# Tuning a nanobody against the phosphocarrier protein HPr

HPr is a small bacterial protein that relays phosphoryl groups during sugar uptake. The target here was an HPr from Spirochaetota, possibly one domain of a longer protein. The site combined a helical surface, where hydrophobic side chains lay among charged and polar ones, with a loop near the C-terminus.

Target sequence: MKIELTVINKSGLHAKPASLIVETASRFKNTKINIIKNSSTINAKSILGILSLEANQGTSLVFEANGREENEALQALKNLFDLHFGELPGGKP

Starting nanobody: QVQLQESGGGLVQAGGSLRLSCAASGNISSTAGRGWYRQAPGKEREFVAAIYLFGFTDYADSVKGRFTISRDNAKNTVYLQMNSLKPEDTAVYYCASNRFKYWGQGTQVTVSS

The two are predicted to dock like this:
């Protein structure tokens, strides 16, 4: 199963958003979860893998989940992106 | 029509506790991420805590260990338990949901020394 998610938060996938992704993805022990950026594929359960993407604001990523929990995994990851990893929308009005 | 409603604010002495509630209407999914944010006078609104699917939580460093976010899915309500309150926690506390489309009107928390 695949879903496309766009980095909306201004800081991009730095240490805190990357940590949230790893912690969330790692809850799904029976599901393989990958992130695809252009031609690169990395393990969503690897903090170093996620940081290596250098995904800045506006970057579109494909999350691929295969396993027993693939639907739940993609919904949980979408949940993080939908709240922009807790970051408030851009600067001043 | 209000989609999120905060409650539970008030005046409390330093070291005290309060529990805030954020009730959502049926338009907001009980599984959507919910966040608490606060704004002190003359300051920008800042992140406090968030709760995501399957009970995963995140906290601002300034509140970690003192505040606990939780969810009651049956009531579509998110709570913020605030312990060991400090004067620096004085602010209007706002609840927000999914892509910041929905905000509550805020509840005032005042911590006196």
């Amino acid at each position: 199963m695949k879903i496309e998610l766009t980095v909306i938060n201004k800081s991009g996938l730095h240490a805190k958003p990357a940590s949230l992704i790893v912690e969330t993805a790692s809850r799904f022990k029976n599901t393989k979860i990958n992130i695809i950026k252009n031609s690169s594929t990395i393990n969503a359960k690897s903090i170093l893998g996620i940081l290596s993407l250098e995904a800045n604001q506006g970057t579109s990523l494909v999350f691929e989940a295969n396993g027993r929990e693939e639907n739940e995994a993609l919904q949980a990851l979408k949940n993080l992106f939908d709240l922009h990893f807790g970051e408030l929308p851009g600067g001043k009005p | 029509q209000v989609q999120l409603q905060e409650s539970g604010g008030g005046l409390v002495q330093a070291g005290g506790s309060l529990r805030l509630s954020c009730a959502a209407s049926g338009n907001i999914s009980s599984t959507a991420g919910r966040g608490w944010y606060r704004q002190a006078p003359g300051k920008e609104r800042e992140f406090v805590a968030a709760i995501y699917l399957f009970g995963f939580t995140d906290y601002a460093d300034s509140v970690k260990g003192r505040f606990t976010i939780s969810r009651d899915n049956a009531k579509n309500t998110v709570y913020l338990q605030m312990n060991s309150l400090k004067p620096e926690d004085t602010a209007v506390y706002y609840c927000a949901s999914n892509r910041f489309k929905y905000w509550g009107q805020g509840t005032q928390v005042t911590v006196s020394s």

All structures and changes in binding described here came from computation, not experiment. Residues are numbered sequentially along each chain, without an antibody numbering scheme. Each round mutated the best design so far, initially the starting nanobody, and was judged against it.

## Round 1: phenylalanine 54 to tyrosine

The binder's Phe54, in CDR2, lay against HPr's Phe28, Glu72 and Ala76, with a backbone hydrogen bond to Arg27. Changing it to tyrosine left predicted binding about unchanged. The ring kept those contacts and added a hydrogen bond to HPr's Gln75, perhaps worth little because water competes for such groups. Phenylalanine stayed.

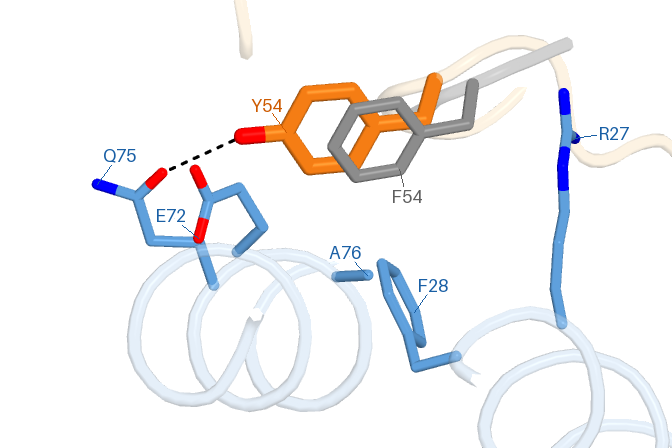
Phenylalanine 54 to tyrosine near HPr's Arg27, Phe28 and Gln75, with the old side chain gray, the new one orange and target residues blue. In every panel, a dashed line is a polar contact in that particular model; a bond that most other predictions lack is treated as absent in the text.

## Round 2: alanine 50 to arginine

Ala50 in the binder's CDR2 only grazed HPr's Leu83. Arginine here was predicted to be severely damaging and was rejected. The variant could not be placed reliably on the target; a long, charged side chain probably fitted poorly beside that leucine.

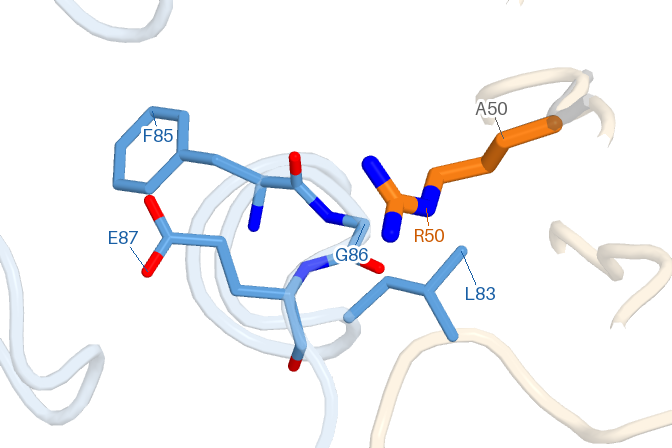
Alanine 50 to arginine, overlaid on the earlier pose, near HPr's Leu83, Phe85 and Gly86.

## Round 3: phenylalanine 100 to tryptophan

In CDR3, the binder's Phe100 nestled among HPr's Leu83, His84, Glu87, Leu88 and Pro89. With tryptophan, the nanobody was predicted to bind far worse, so phenylalanine remained. No dependable binding geometry emerged, suggesting that the larger ring did not fit.

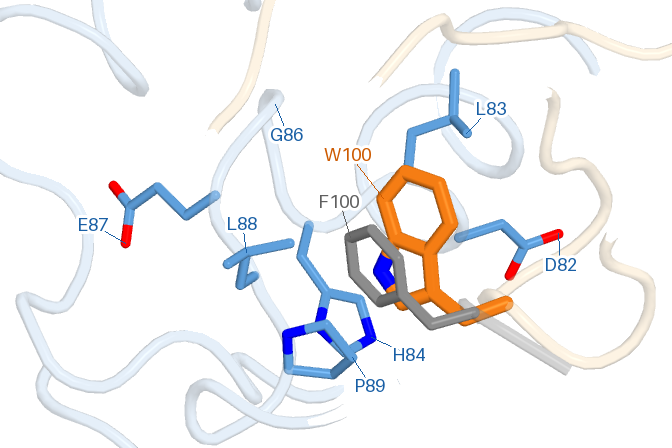
Phenylalanine 100 to tryptophan among HPr's Leu83, His84, Leu88 and Pro89.

## Round 4: tyrosine 52 to glycine and tyrosine 59 to arginine

Both mutations fell in CDR2. Tyr52 covered HPr's Asn79, Leu80 and Leu83 and hydrogen-bonded to the Gly86 backbone, while Tyr59 just brushed HPr's Lys16. Predicted binding was greatly reduced, and the pair was discarded. The complex was too uncertain to interpret. Removing the well-connected ring at 52 was a plausible cause, though neither mutation was tested alone.

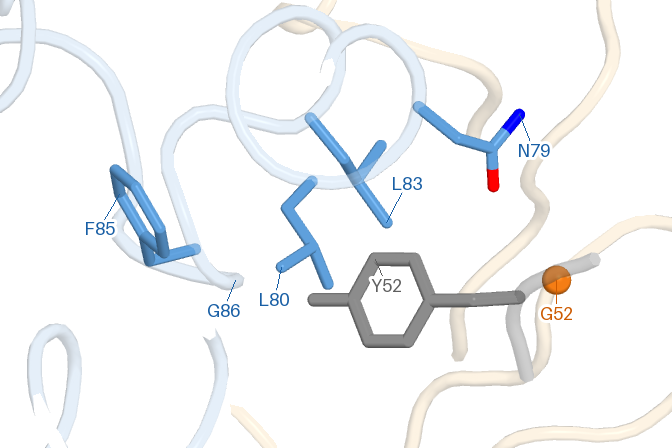
Tyrosine 52 to glycine, overlaid on the earlier pose, beside HPr's Asn79, Leu80, Leu83 and Gly86.

## Round 5: tyrosine 59 to phenylalanine and serine 97 to phenylalanine

The binder's Tyr59 had marginal contact with HPr's Lys16, as did Ser97, in CDR3, with HPr's Leu83. Placing phenylalanine at both was predicted to be highly damaging, and neither was kept. The model gave no trustworthy arrangement. Crowding at 97 seemed likelier than harm from a lost hydroxyl at 59, but the effects could not be separated.

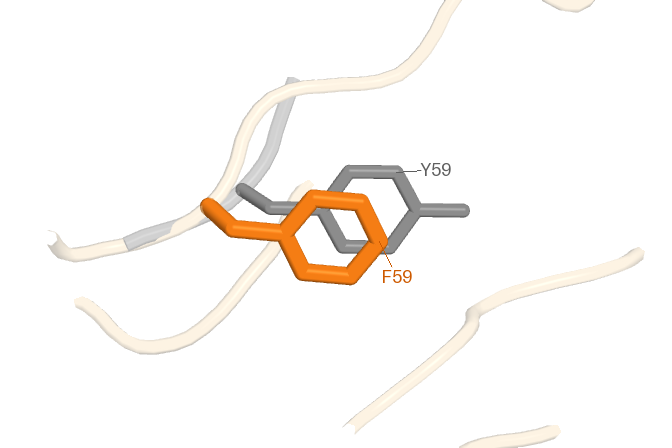
Tyrosine 59 to phenylalanine, with no target residue close enough to be drawn.

## Round 6: glycine 35 to glutamate and tyrosine 59 to tryptophan

Gly35, in CDR1, sat at the fringe of HPr's Leu83, and the binder's Tyr59 at the fringe of HPr's Lys16. The double mutant was predicted to bind much worse and was dropped. Its position on the target was unresolved. Either a charge beside the leucine or added bulk at 59 could have been responsible.

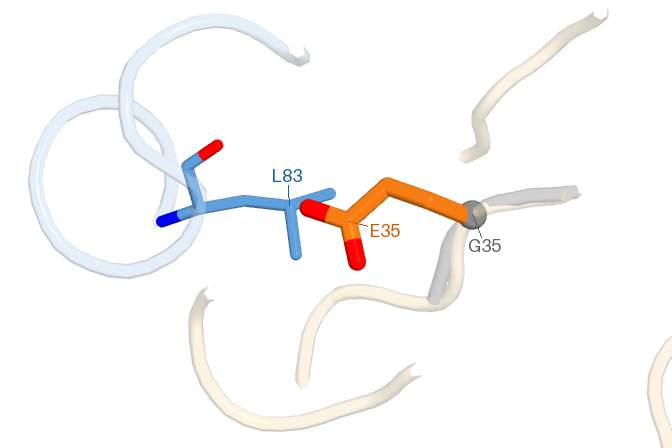
Glycine 35 to glutamate, overlaid on the earlier pose, near HPr's Leu83.

## Round 7: glycine 55 to tyrosine

The binder's Gly55, in CDR2, made only glancing contact with HPr's Arg27. Tyrosine reduced predicted binding and was not adopted. It found no consistent partner, and neighboring Phe54 lost its backbone hydrogen bond to HPr's Arg27. Glycine may have allowed a loop shape that tyrosine disfavored.

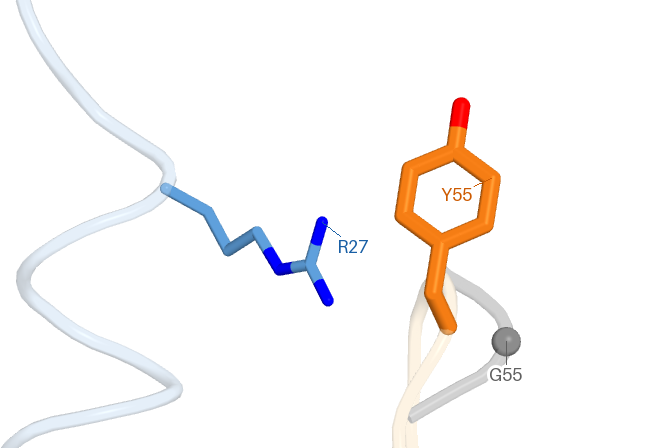
Glycine 55 to tyrosine near HPr's Arg27.

## Round 8: phenylalanine 56 to leucine

Phe56, also in CDR2, rested on HPr's Glu23 and Arg27. Leucine was predicted to be advantageous, and this variant became the best design so far. Leu56 touched HPr's Leu20 and Glu23. Nearby, the binder's Phe54 traded contact with Glu72 for Arg27, and its Asp58 settled against Lys16, already its salt-bridge partner. The smaller hydrophobic side chain probably let the loop sit more snugly on the helix.

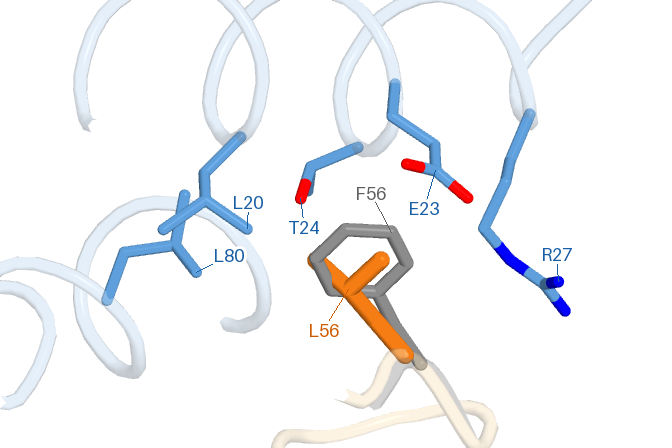
Phenylalanine 56 to leucine beside HPr's Leu20, Glu23 and Arg27.

## Round 9: phenylalanine 54 to leucine

The binder's Phe54 now leaned on HPr's Arg27, Phe28 and Ala76. A leucine was predicted to be tolerated, with no clear gain, so phenylalanine stayed. The same contacts and the backbone hydrogen bond survived, suggesting that this position did not need an aromatic ring.

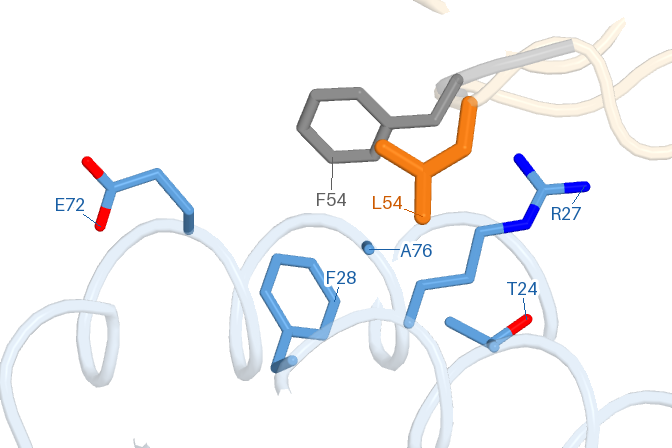
Phenylalanine 54 to leucine near HPr's Arg27, Phe28 and Ala76.

## Round 10: leucine 56 to serine

The binder's Leu56 met HPr's Leu20 and Glu23. Serine sharply reduced predicted binding, and leucine was retained. No convincing complex was modelled. Small and polar, serine probably could not supply the hydrophobic surface that both leucine and phenylalanine had offered.

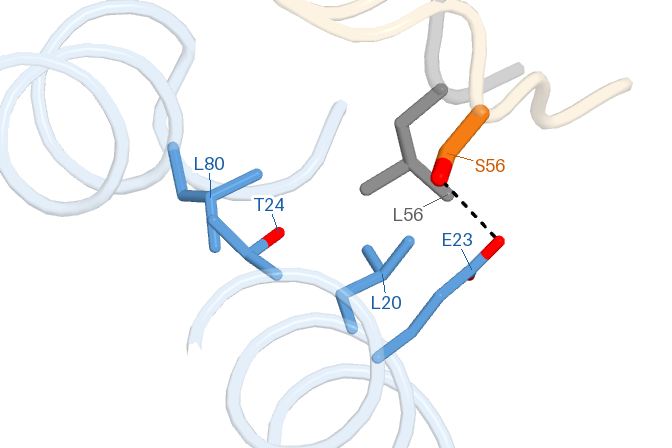
Leucine 56 to serine beside HPr's Leu20, Glu23 and Thr24.

## Round 11: tyrosine 52 to serine and phenylalanine 100 to glutamine

The binder's Tyr52 contacted HPr's Leu80 and Leu83 and hydrogen-bonded to the Gly86 backbone, while its Phe100 engaged the stretch from Leu83 to Pro89. Replacing both was predicted to be very damaging, and the variant was set aside. Its placement was unreliable. Polar substitutes probably left hydrophobic target surface uncovered, although each mutation's share was unknown.

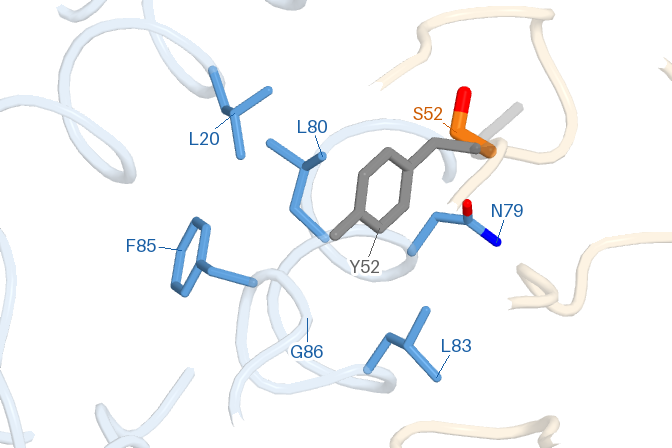
Tyrosine 52 to serine, overlaid on the earlier pose, near HPr's Leu80, Leu83 and Gly86.

## Round 12: phenylalanine 100 to leucine

The ring of the binder's Phe100 spanned HPr's Leu83, His84, Glu87, Leu88 and Pro89. The leucine variant was predicted to bind far worse and went no further. It reached only His84 and Leu88. Since the larger tryptophan had also fared badly, size and shape seemed to matter here beyond hydrophobicity alone.

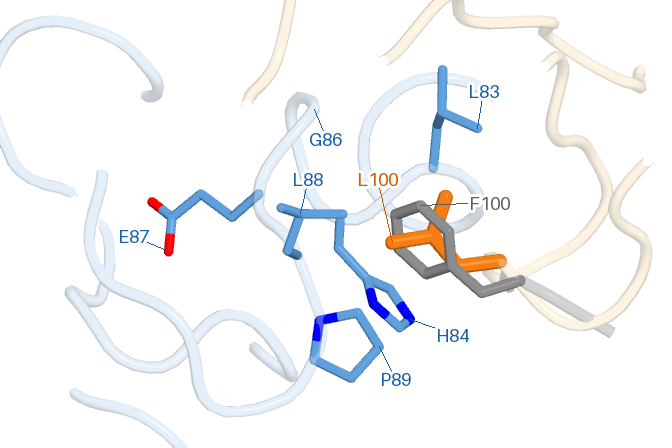
Phenylalanine 100 to leucine among HPr's Leu83, His84, Leu88 and Pro89.

## Round 13: leucine 53 to valine

Leu53, in CDR2, lay along HPr's Gln75, Ala76 and Asn79, with a backbone hydrogen bond to Asn79. Predicted binding was reduced with valine, so leucine stayed. Both the Gln75 contact and the hydrogen bond disappeared. Valine's shorter reach and branching close to the backbone may explain those losses.

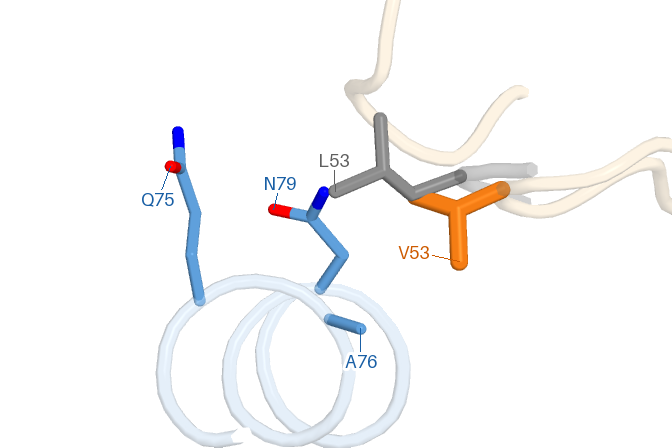
Leucine 53 to valine beside HPr's Gln75, Ala76 and Asn79.

## Round 14: phenylalanine 54 to tyrosine and arginine 99 to serine

The binder's Phe54 contacted HPr's Arg27, Phe28 and Ala76. Arg99, in CDR3, formed a salt bridge and a backbone hydrogen bond with HPr's Asp82, but lay near the target's positively charged Lys78. Together the mutations improved predicted binding, and both were carried forward.

Tyr54 preserved the old contacts. Ser99 gave up the salt bridge but kept the backbone bond, added a hydrogen bond to the Asp82 backbone, and both touched and hydrogen-bonded to HPr's His84. These contacts and relief of charge repulsion may have outweighed the loss. Tyrosine's earlier neutral result pointed toward serine as the cause, but that test used a different background, and serine was never tried alone.

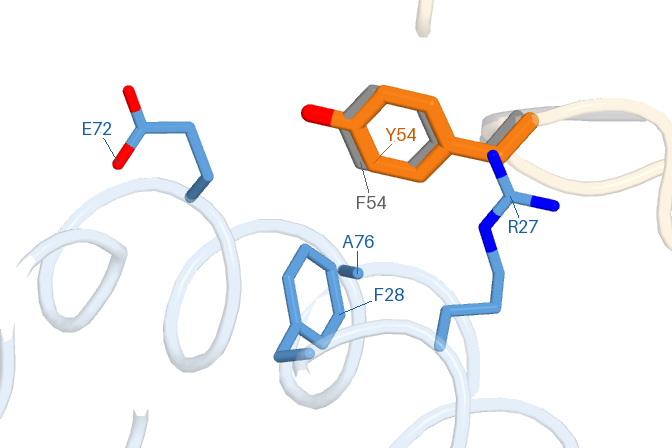
Phenylalanine 54 to tyrosine near HPr's Arg27, Phe28 and Ala76.

## Round 15: leucine 56 to aspartate and tyrosine 59 to asparagine

The binder's Leu56 sat against HPr's Leu20 and Glu23, while its Tyr59 scarcely reached Lys16. This pair was predicted to bind much worse and was rejected. The binding geometry was left in doubt. Aspartate would remove hydrophobic contact and could repel HPr's Glu23, though asparagine may also have contributed.

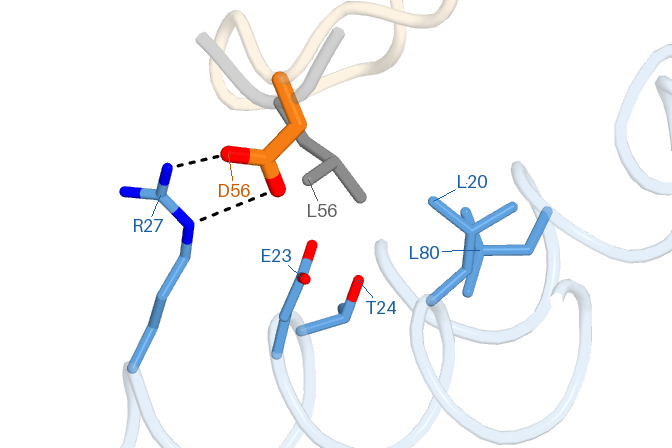
Leucine 56 to aspartate beside HPr's Leu20, Glu23 and Arg27.

## Round 16: glycine 33 to asparagine and tyrosine 54 to arginine

Gly33, in CDR1, lightly touched HPr's Asn79 and Leu83, and the binder's Tyr54 lay against HPr's Arg27, Phe28 and Ala76. The combination was predicted to be strongly damaging, and neither mutation was retained.

Asn33 met HPr's Leu83 and hydrogen-bonded to the Asn79 backbone, but the binder's Tyr52 lost contact with Asn79. Arg54 kept its backbone bond to HPr's Arg27, yet otherwise touched only Phe28. Crowding at 33, repulsion between the arginines, or both may have been at work.

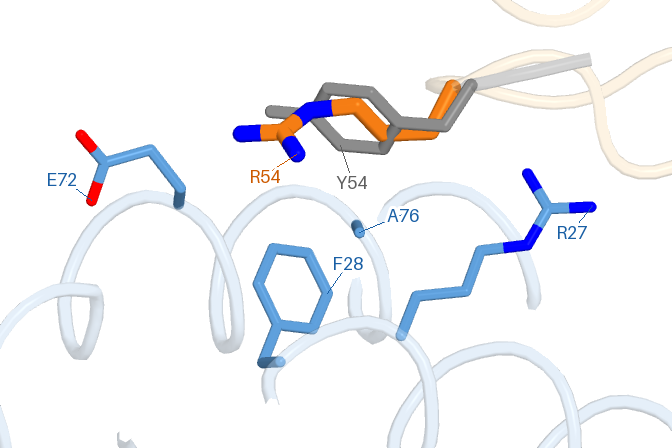
Tyrosine 54 to arginine near HPr's Arg27, Phe28 and Ala76.

## Round 17: glycine 33 to alanine

The binder's Gly33, lacking a side chain, only skimmed HPr's Asn79 and Leu83. With alanine, the nanobody was predicted to bind better, making it the best design so far. Ala33 made firmer contact with both residues. Its methyl group probably filled a small gap without displacing its neighbors.

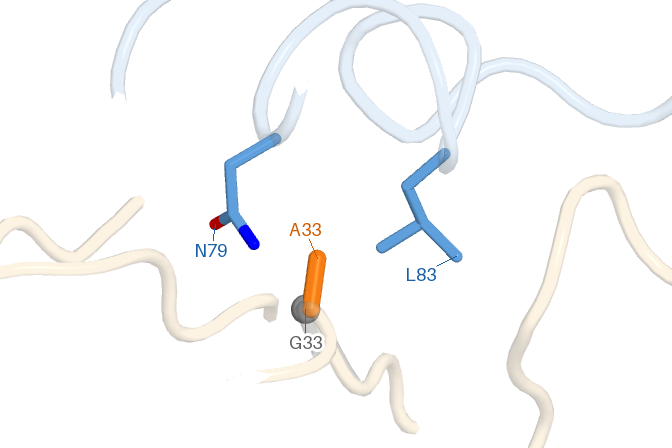
Glycine 33 to alanine beside HPr's Asn79 and Leu83.

## Round 18: alanine 96 to valine and phenylalanine 100 to methionine

In CDR3, Ala96 hardly met HPr's Leu83, while Phe100 engaged HPr's Leu83, His84, Glu87, Leu88 and Pro89. Predicted binding was greatly reduced by the pair, which was discarded.

Val96 remained peripheral, and Met100 missed Glu87 and Leu88. The binder's Ser99 gained a hydrogen bond to HPr's Asp82, but its Tyr37 lost contact with Gly86, and its Tyr52 lost both the Gly86 hydrogen bond and a contact with Leu20. Methionine may have supported the target loop less well, although valine's part was not isolated.

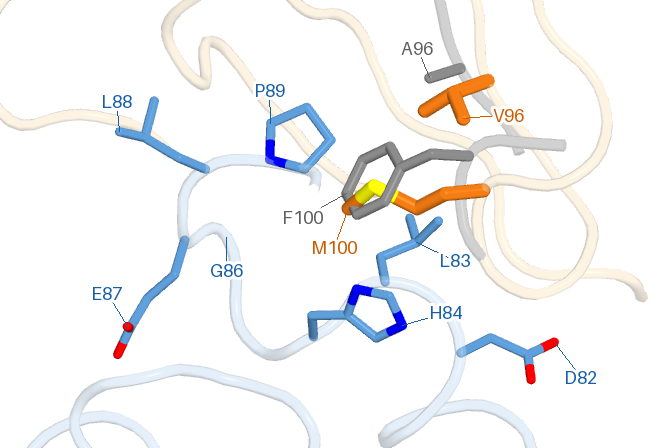
Phenylalanine 100 to methionine and alanine 96 to valine near HPr's Leu83, His84, Leu88 and Pro89.

## The final design

The best design overall came from round 17 and carried glycine 33 to alanine, phenylalanine 54 to tyrosine, phenylalanine 56 to leucine and arginine 99 to serine. It was predicted to bind far better than the starting nanobody, with a confidently modelled interface.

Final nanobody: QVQLQESGGGLVQAGGSLRLSCAASGNISSTAARGWYRQAPGKEREFVAAIYLYGLTDYADSVKGRFTISRDNAKNTVYLQMNSLKPEDTAVYYCASNSFKYWGQGTQVTVSS

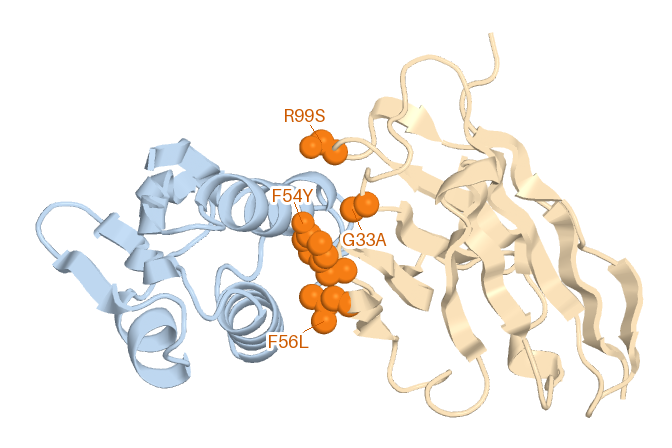
The whole final complex, with HPr pale blue, the nanobody pale orange and side chains that differ from the start as orange spheres.

## What this target wants from a binder

The predictions favored hydrophobic cover around HPr's Leu83 and the following loop. The binder's position 100 did best with phenylalanine, and its Tyr52 combined contact with the helices and a hydrogen bond to HPr's Gly86, though it was only ever replaced alongside another mutation. Framework residues Tyr37, Arg45, Phe47 and Trp103, never varied, enclosed HPr's Gly86 and Leu88.

Along the helices, the models preferred leucine at binder positions 53 and 56, while 54 accepted phenylalanine, tyrosine or leucine. They favored alanine at 33 and glycine at 55. Serine at 99, introduced with Tyr54, offered short hydrogen bonds to HPr's Asp82 and His84. The binder's Thr31 backbone bond to Asn79 and Asp58 salt bridge to Lys16 persisted in the final design.

The predictions argued against resizing Phe100, making position 56 polar, or putting bulky or charged side chains at small positions near HPr's Leu83. They favored modest adjustments of fit that preserved the surrounding contacts.